The target was the bacterial Immunity MXAN-0049 protein domain-containing protein.

Target sequence: MDYFELFQSEKVENAVELMGLDKNQYSYSMKEEDFSALDKLKVAYYSGRDTEEVCDILKEPTYLISNEIKRLFELYDKSIEYKGVQLFSTAGENTKSPLYWVADFPMPECMHESSGKYDNGMLKELVLDRKKIRGLDIFRVAGLLEYKIIVSLPVAESLLRRRLYGIGLRKVKVV

Starting minibinder sequence: MTMLERLTRSLMIDFPFESEEEAEVVARQMIEDGRKLGVPPDADARVFIRALFRAVREEAERR

The two are predicted to dock like this:
């Protein structure tokens, strides 16, 4: 089975910038205890400039997925827990309030020994161990500085059938 | 009605919340954000929200 990294598309130039989230609390290095301590729903704000892009995946200060992606993920894995982030535009009248989610993805130690890293510890080439990801459709890779969300082929195909904005998918090597 | 109750009801009118419980959680956090930014409570929820949004933008610009 093929697997793909899900990321914010490189074509997104001006993703919304969130105000009101504590970057020490909402971070790439969140552990399970840190996730448990998050509020079930948190308010955050964005400037609401016309040039800002409200896409289905945000990566700062940590990865946030749209309500549409969350609903899709729940079809494939009912064990993932989510905590909401409710956004408010600070510009003009506000008739929409986008809802995003921080997800507590499974985080297996699934890097294969053939994965490459640069001297500074940054990932050069990610290779996954097929035996360590068996039965997973949606997960995050443990032991990385980077935040890497991995989805199975069925999930990737479902994502592409939606009218999502600003997501990217890239095949990951699995051995 | 308390400030929290007034703000919760205003949010239910103006935004597509699915339940009053969700709107109340948001209202509590907006009131706390306002307190941290020096935005006083207001009998008019929309006046409070506009003042809060201004304060948030001003805080972001100082950074």
């Amino acid at each position: 089975m093929d697997y793909f990294e899900l990321f914010q598309s490189e074509k997104v130039e001006n993703a919304v910038e969130l105000m009101g989230l504590d970057k020490n609390q909402y971070s790439y290095s969140m552990k399970e205890e840190d996730f448990s301590a998050l509020d079930k729903l948190k308010v955050a704000y964005y400037s609401g400039r016309d040039t800002e892009e409200v896409c289905d995946i945000l990566k700062e200060p940590t990865y946030l997925i749209s309500n549409e992606i969350k609903r899709l993920f729940e079809l494939y894995d009912k064990s993932i827990e989510y905590k909401g982030v409710q956004l408010f535009s600070t510009a003009g009248e506000n008739t929409k309030s986008p809802l995003y989610w921080v997800a507590d993805f499974p985080m297996p130690e699934c890097m294969h020994e053939s994965s490459g890293k640069y001297d500074n510890g940054m990932l050069k080439e990610l290779v996954l161990d097929r035996k360590k990801i068996r039965g997973l459709d949606i997960f995050r890779v443990a032991g990385l500085l980077e935040y890497k969300i991995i989805v199975s082929l069925p999930v990737a195909e479902s994502l592409l059938r939606r009218r999502l904005y600003g997501i990217g998918l890239r095949k990951v090597k699995v051995v | 009605m308390t400030m929290l109750e007034r703000l919760t009801r205003s949010l239910m009118i103006d935004f597509p919340f699915e339940s009053e419980e969700e709107a109340e959680v948001v209202a509590r956090q907006m009131i706390e954000d306002g307190r941290k930014l020096g935005v006083p409570p207001d009998a008019d929820a929309r006046v409070f929200i506009r003042a809060l949004f201004r304060a948030v933008r001003e805080e972001a610009e100082r950074r």

Every structure and binding outcome described here was predicted by computation rather than measured.

## Candidate 1: position 30

Leucine in place of Met30, in helix 2 of the binder, left predicted binding about the same. Methionine had rested against target Phe88, and leucine kept that contact while also reaching target Tyr45. Either hydrophobic side chain seemed adequate beside these rings. The starting design remained the reference, the best design so far and the basis for the next candidate.

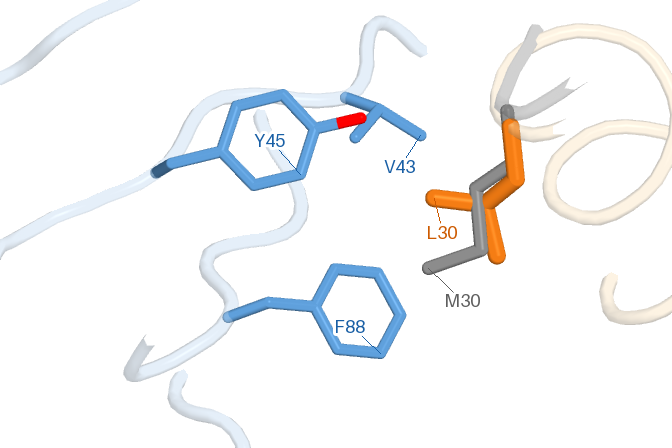
Leucine (orange) in place of binder Met30 (gray), with target Val43, Tyr45 and Phe88 in blue. Only one of the repeated predictions is pictured each time, with dashes for its possible hydrogen bonds; the text goes by what most predictions agree on, which may be fewer bonds.

## Candidate 2: position 17

Isoleucine in place of Phe17, in a binder loop, gave a better predicted binder. Phenylalanine had lain against target Gln86, whereas isoleucine only grazed target Phe88. Nearby, binder Pro16 gained contact with target Ser97, and binder Phe15 exchanged target Asn94 for Thr95. Since isoleucine itself touched so little, the smaller side chain may have helped by letting the loop settle differently. This candidate became the reference.

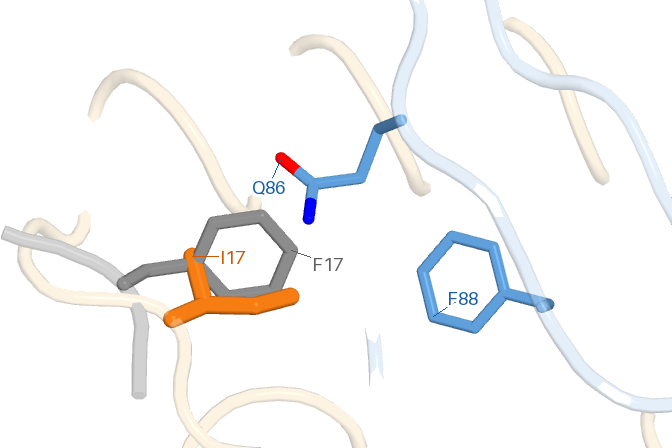
Isoleucine in place of binder Phe17, with target Gln86 and Phe88.

## Candidate 3: positions 14 and 15

Lysine in place of Asp14 and tryptophan in place of Phe15, both in binder helix 1, had a neutral predicted effect together. Position 14 only brushed target Thr95 with either charge. Tryptophan met the same target residues as phenylalanine (Phe88, Thr95 and Ser97), so the larger ring found no new partner. The reference was unchanged.

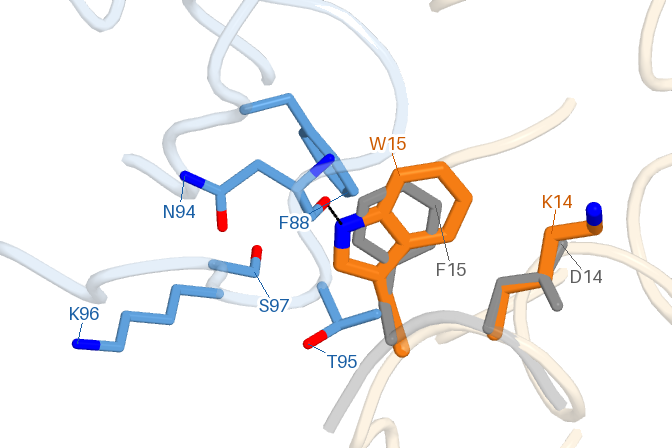
Lysine and tryptophan in place of binder Asp14 and Phe15, with target Phe88 and Asn94 through Ser97.

## Candidate 4: position 25

With serine in place of Val25 in binder helix 2, the modelled interaction got weaker. Valine had sat against Leu41 on a target strand, which the small, polar serine scarcely reached. Lost hydrophobic contact was the likely cause, although binder Phe15 also parted from target Thr95. Valine was retained.

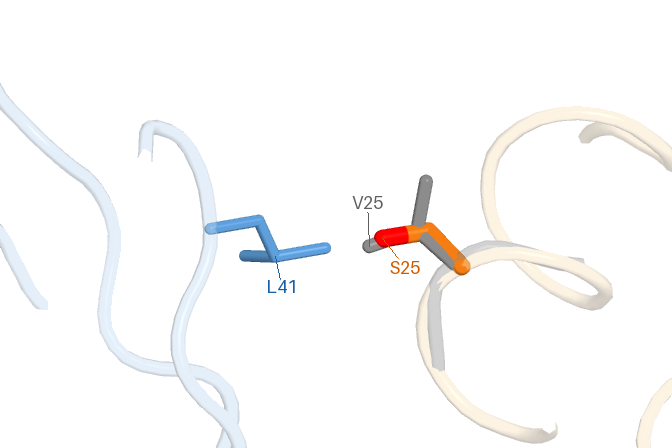
Serine in place of binder Val25, with target Leu41.

## Candidate 5: position 26

Tryptophan in place of Val26, in binder helix 2, was predicted to destabilize the complex severely. Valine had fitted against target Val43 and Phe88, and tryptophan extended to target Leu41 and Gln86 as well. However, binder Phe15, Pro16 and Val25 lost their respective contacts with target Thr95, Ser97 and Leu41, and binder Asp14 came near the like-charged target Glu93. The bulky ring probably displaced its neighbours, and it was not kept.

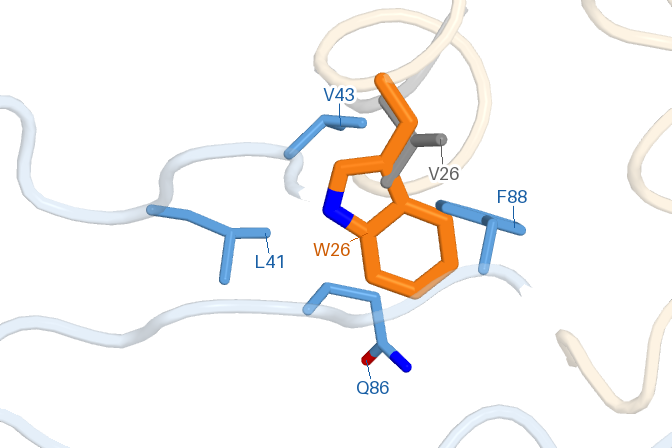
Tryptophan in place of binder Val26, with target Leu41, Val43, Gln86 and Phe88.

## Candidate 6: position 53

Serine in place of Phe53, in binder helix 3, made a far poorer predicted binder. The phenyl ring had spanned target Tyr45, Phe88, Ser89 and Thr90, of which serine reached only Tyr45 and Thr90. Binder Asp33 also lost its hydrogen bond to target Tyr45, suggesting that the ring both covered this aromatic patch and supported the interactions around it. Phenylalanine stayed.

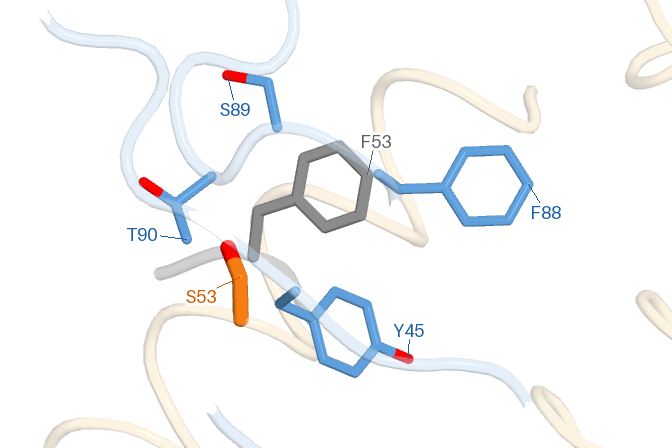
Serine in place of binder Phe53, with target Tyr45, Phe88, Ser89 and Thr90.

## Candidate 7: positions 17 and 42

Tryptophan in place of Ile17 and serine in place of Asp42, both in binder loops, had a negative predicted effect. Tryptophan lay against target Gln86 and Phe88, touching more than isoleucine had, but binder Pro16 lost target Ser97. Binder position 42 had no consistent target contact before or after. A large ring at position 17 may have disturbed the loop, although the pairing prevented assigning the loss to either substitution. Neither was carried forward.

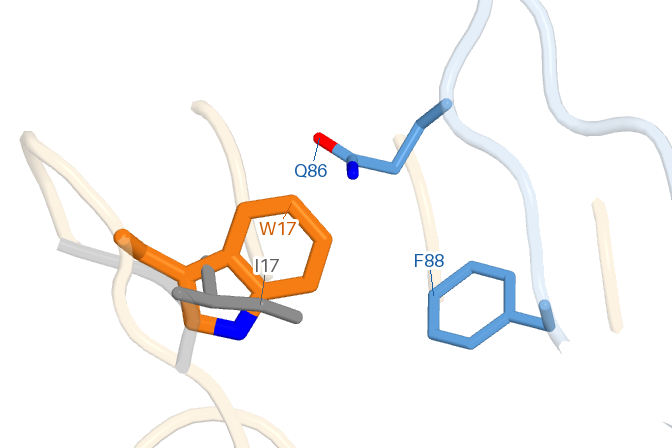
Tryptophan in place of binder Ile17, with target Gln86 and Phe88.

## Candidate 8: position 33

With methionine in place of Asp33 in binder helix 2, the modelled interaction became much weaker. Aspartate had contacted target Tyr45 and formed a hydrogen bond with it, a role for which methionine is poorly suited. The variant could not be placed reliably on the target, so its contacts were unknown, and loss of that bond was only a plausible explanation. The reference kept aspartate.

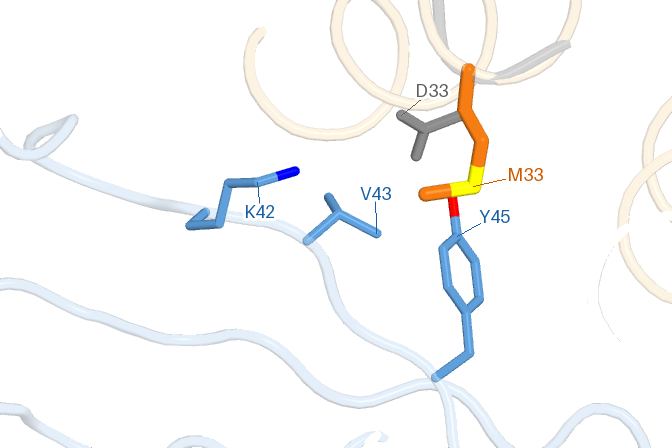
Methionine in place of binder Asp33, overlaid on the reference pose, with target Lys42, Val43 and Tyr45.

## Candidate 9: positions 25 and 57

Tyrosine in place of Val25 in binder helix 2, with aspartate in place of Arg57 in helix 3, was predicted to destabilize the complex. Tyrosine preserved the contact with target Leu41. Arginine had hydrogen-bonded to the backbone of target Thr90, and aspartate still formed a hydrogen bond with that residue. These similar contacts did not explain the result, and the added bulk could not be separated from the charge reversal. Both substitutions were dropped.

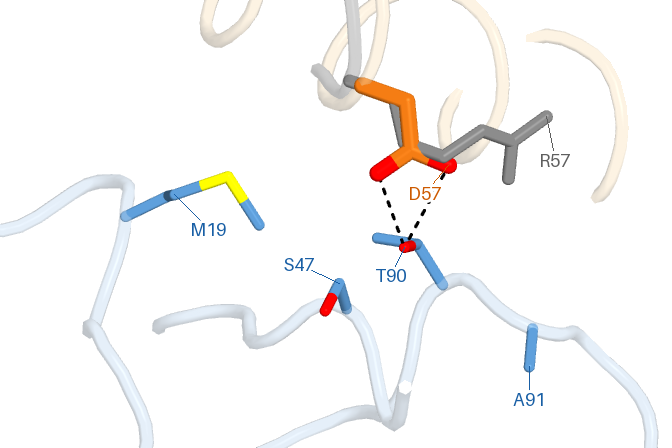
Aspartate in place of binder Arg57, with target Met19, Ser47, Thr90 and Ala91.

## Candidate 10: position 25

Methionine in place of binder Val25 produced neither a better nor a poorer predicted binder. The longer side chain maintained contact with target Leu41 and added target Lys40. Taken with the serine result, this suggested that hydrophobic cover of target Leu41 mattered, whereas extra reach added little. Valine remained in the reference.

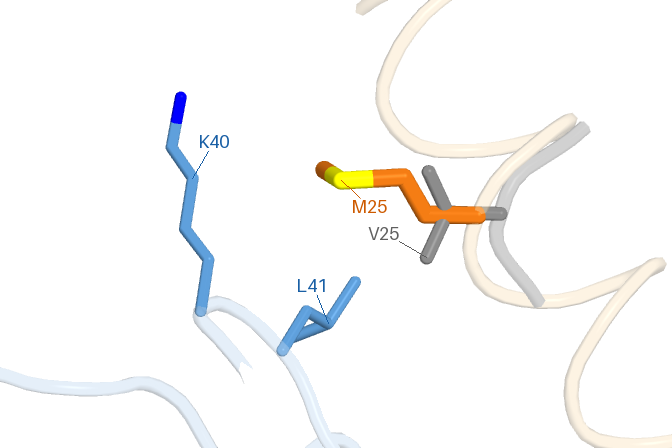
Methionine in place of binder Val25, with target Lys40 and Leu41.

## Candidate 11: position 60

Methionine in place of Ala60, in binder helix 3, was predicted to stabilize the complex. Alanine had reached only target Met19, while methionine also extended across target Tyr45, Tyr46 and Ser47. Elsewhere, binder Glu22 met target Leu41 and binder Glu59 met target Met19. The flexible, nonpolar chain probably covered surface that a methyl group had left exposed. This candidate became the reference.

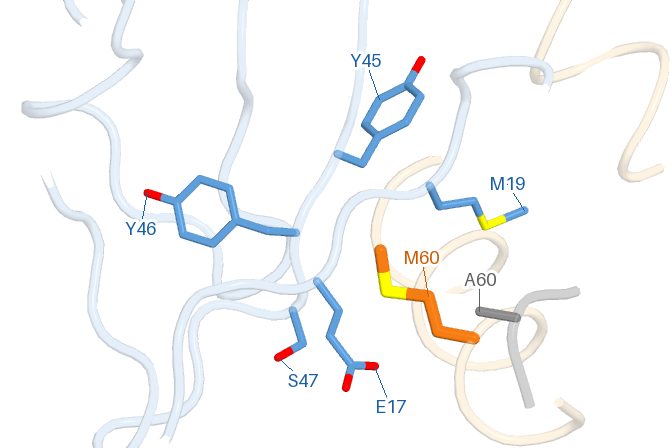
Methionine in place of binder Ala60, with target Glu17, Met19, Tyr45, Tyr46 and Ser47.

## Candidate 12: position 59

For aspartate in place of Glu59, in binder helix 3, the predicted effect was negative. Both acidic residues contacted target Met19, but binder Leu52 lost its contact with target Tyr45. Aspartate is shorter and less favorable in helices than glutamate, so it may have subtly altered how this helix lay on the target. Glutamate was retained.

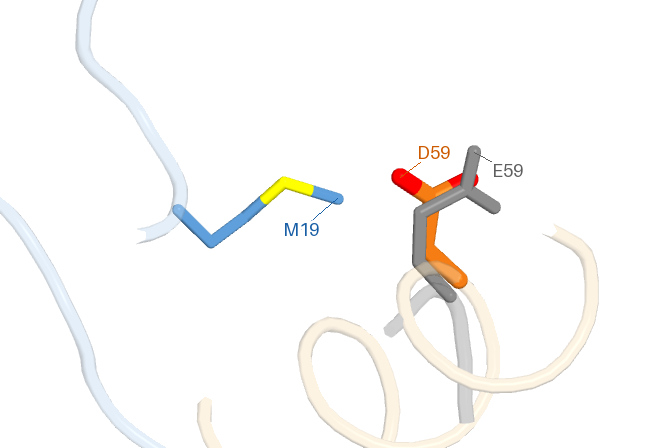
Aspartate in place of binder Glu59, with target Met19.

## Candidate 13: positions 17 and 56

Tryptophan in place of Ile17 in the binder loop, combined with methionine in place of Val56 in helix 3, yielded a poorer predicted binder. Tryptophan now lay along target Thr95, Lys96 and Ser97, and binder Pro16 again lost target Ser97. Methionine kept valine's contact with target Tyr45 but traded target Thr90 for Met19. The result was consistent with a penalty for bulk at position 17, though tryptophan was never tested there alone. The reference stood.

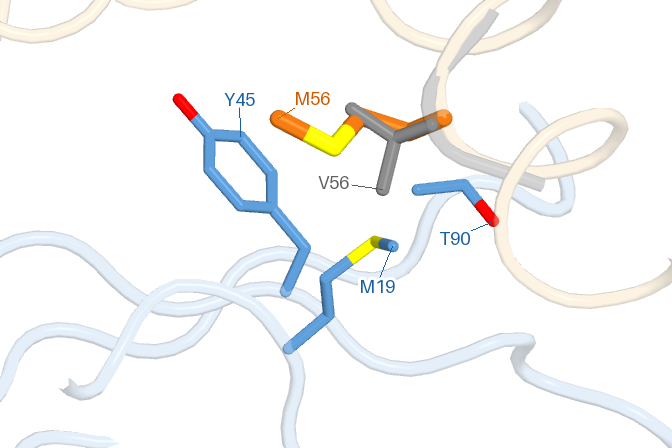
Methionine in place of binder Val56, with target Met19, Tyr45 and Thr90.

## Candidate 14: position 53

Glutamate in place of binder Phe53 greatly weakened the modelled interaction. Contacts with target Tyr45, Phe88 and Ser89 disappeared, leaving only Thr90. A carboxylate is costly to bury against aromatic rings, and the similarly large loss with serine pointed to the missing hydrophobic ring as the shared cause. The substitution was discarded.

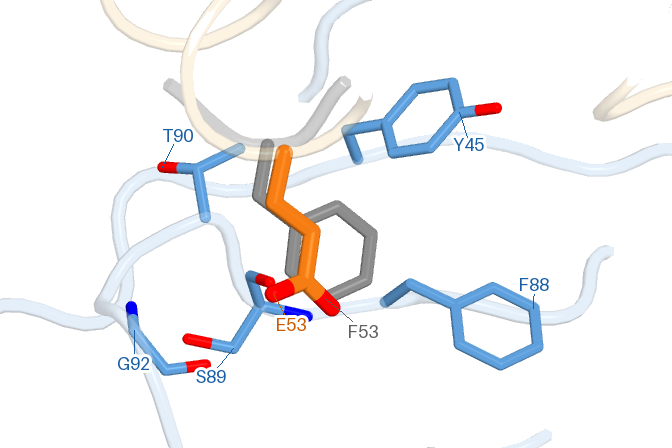
Glutamate in place of binder Phe53, with target Tyr45, Phe88, Ser89, Thr90 and Gly92.

## Candidate 15: positions 16 and 22

Tyrosine in place of Pro16 in the binder loop and aspartate in place of Glu22 in helix 2 had a positive predicted effect. Proline had touched target Ser97, whereas tyrosine lay against target Thr95 and Lys96. Aspartate kept glutamate's contact with target Leu41. Binder Phe15 gained a backbone-to-backbone hydrogen bond with target Ser97, while binder Leu11 and Ile17 reached target Phe88 and Gln86, respectively. Removing the rigid proline may have freed the backbone to pair with the target loop, but neither substitution was isolated. Both entered the reference.

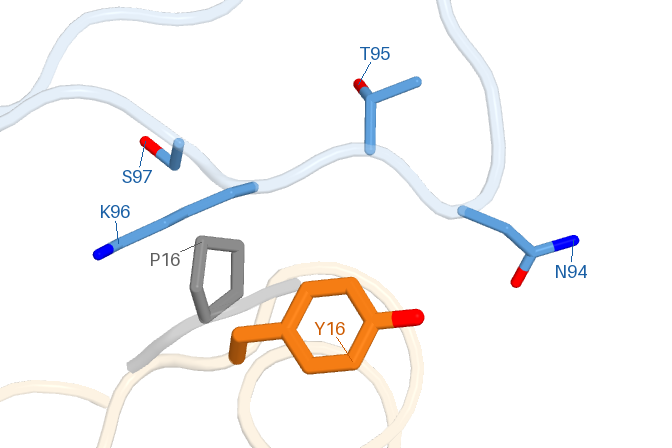
Tyrosine in place of binder Pro16, with target Asn94, Thr95, Lys96 and Ser97.

## Candidate 16: position 56

With isoleucine in place of binder Val56, the modelled interaction was essentially unchanged. Both branched side chains rested on target Tyr45 and Thr90, so the extra carbon appeared tolerated but gave no clear benefit. Valine was kept.

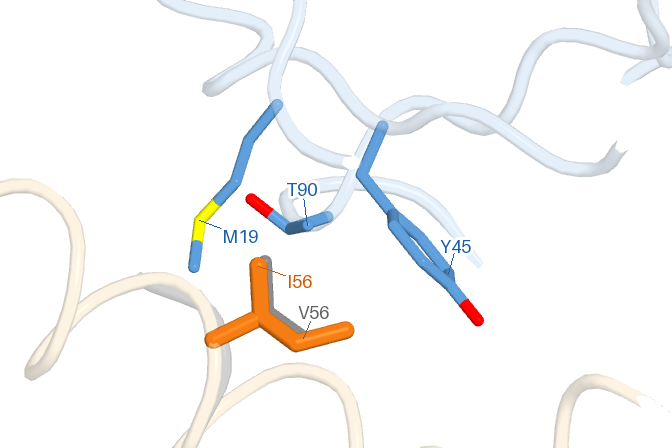
Isoleucine in place of binder Val56, with target Met19, Tyr45 and Thr90.

## Final design and target preferences

Candidate 15 was the best overall, differing from the start by Tyr16, Ile17, Asp22 and Met60. It was a far better predicted binder than the starting design, and its interface was modelled with confidence.

Final sequence: MTMLERLTRSLMIDFYIESEEDAEVVARQMIEDGRKLGVPPDADARVFIRALFRAVREEMERR

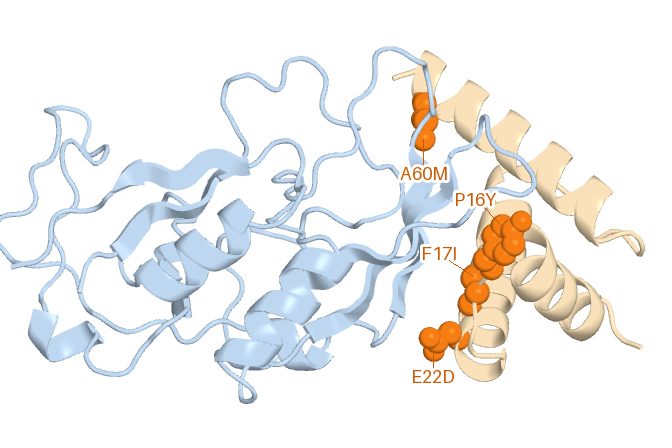
The final complex, with the target in pale blue, the binder in pale orange and side chains differing from the start as orange spheres.

The predictions favored a hydrophobic binder face over target Leu41, Val43, Tyr45 and Phe88. On the binder, this meant an aromatic Phe53, a compact Val26, valine or methionine at 25, methionine or leucine at 30, and valine or isoleucine at 56. A long, nonpolar Met60 extended that face toward target Tyr46 and Ser47. Polar support came from binder Asp33, hydrogen-bonded to target Tyr45, and binder Gln29, which bonded to the backbone of target Leu41 and Val43 but was never varied. In the binder loop, the predictions preferred isoleucine to phenylalanine at 17, and favored Tyr16 when introduced with Asp22 in helix 2.

The binder changes most strongly disfavored were serine or glutamate at 53, tryptophan at 26 and methionine at 33. Serine at 25 and aspartate at 59 were also unfavorable, as were both pairs containing Trp17 and the pairing of Tyr25 with Asp57. Larger side chains appeared useful only where they reached more of the target without unseating the surrounding interface.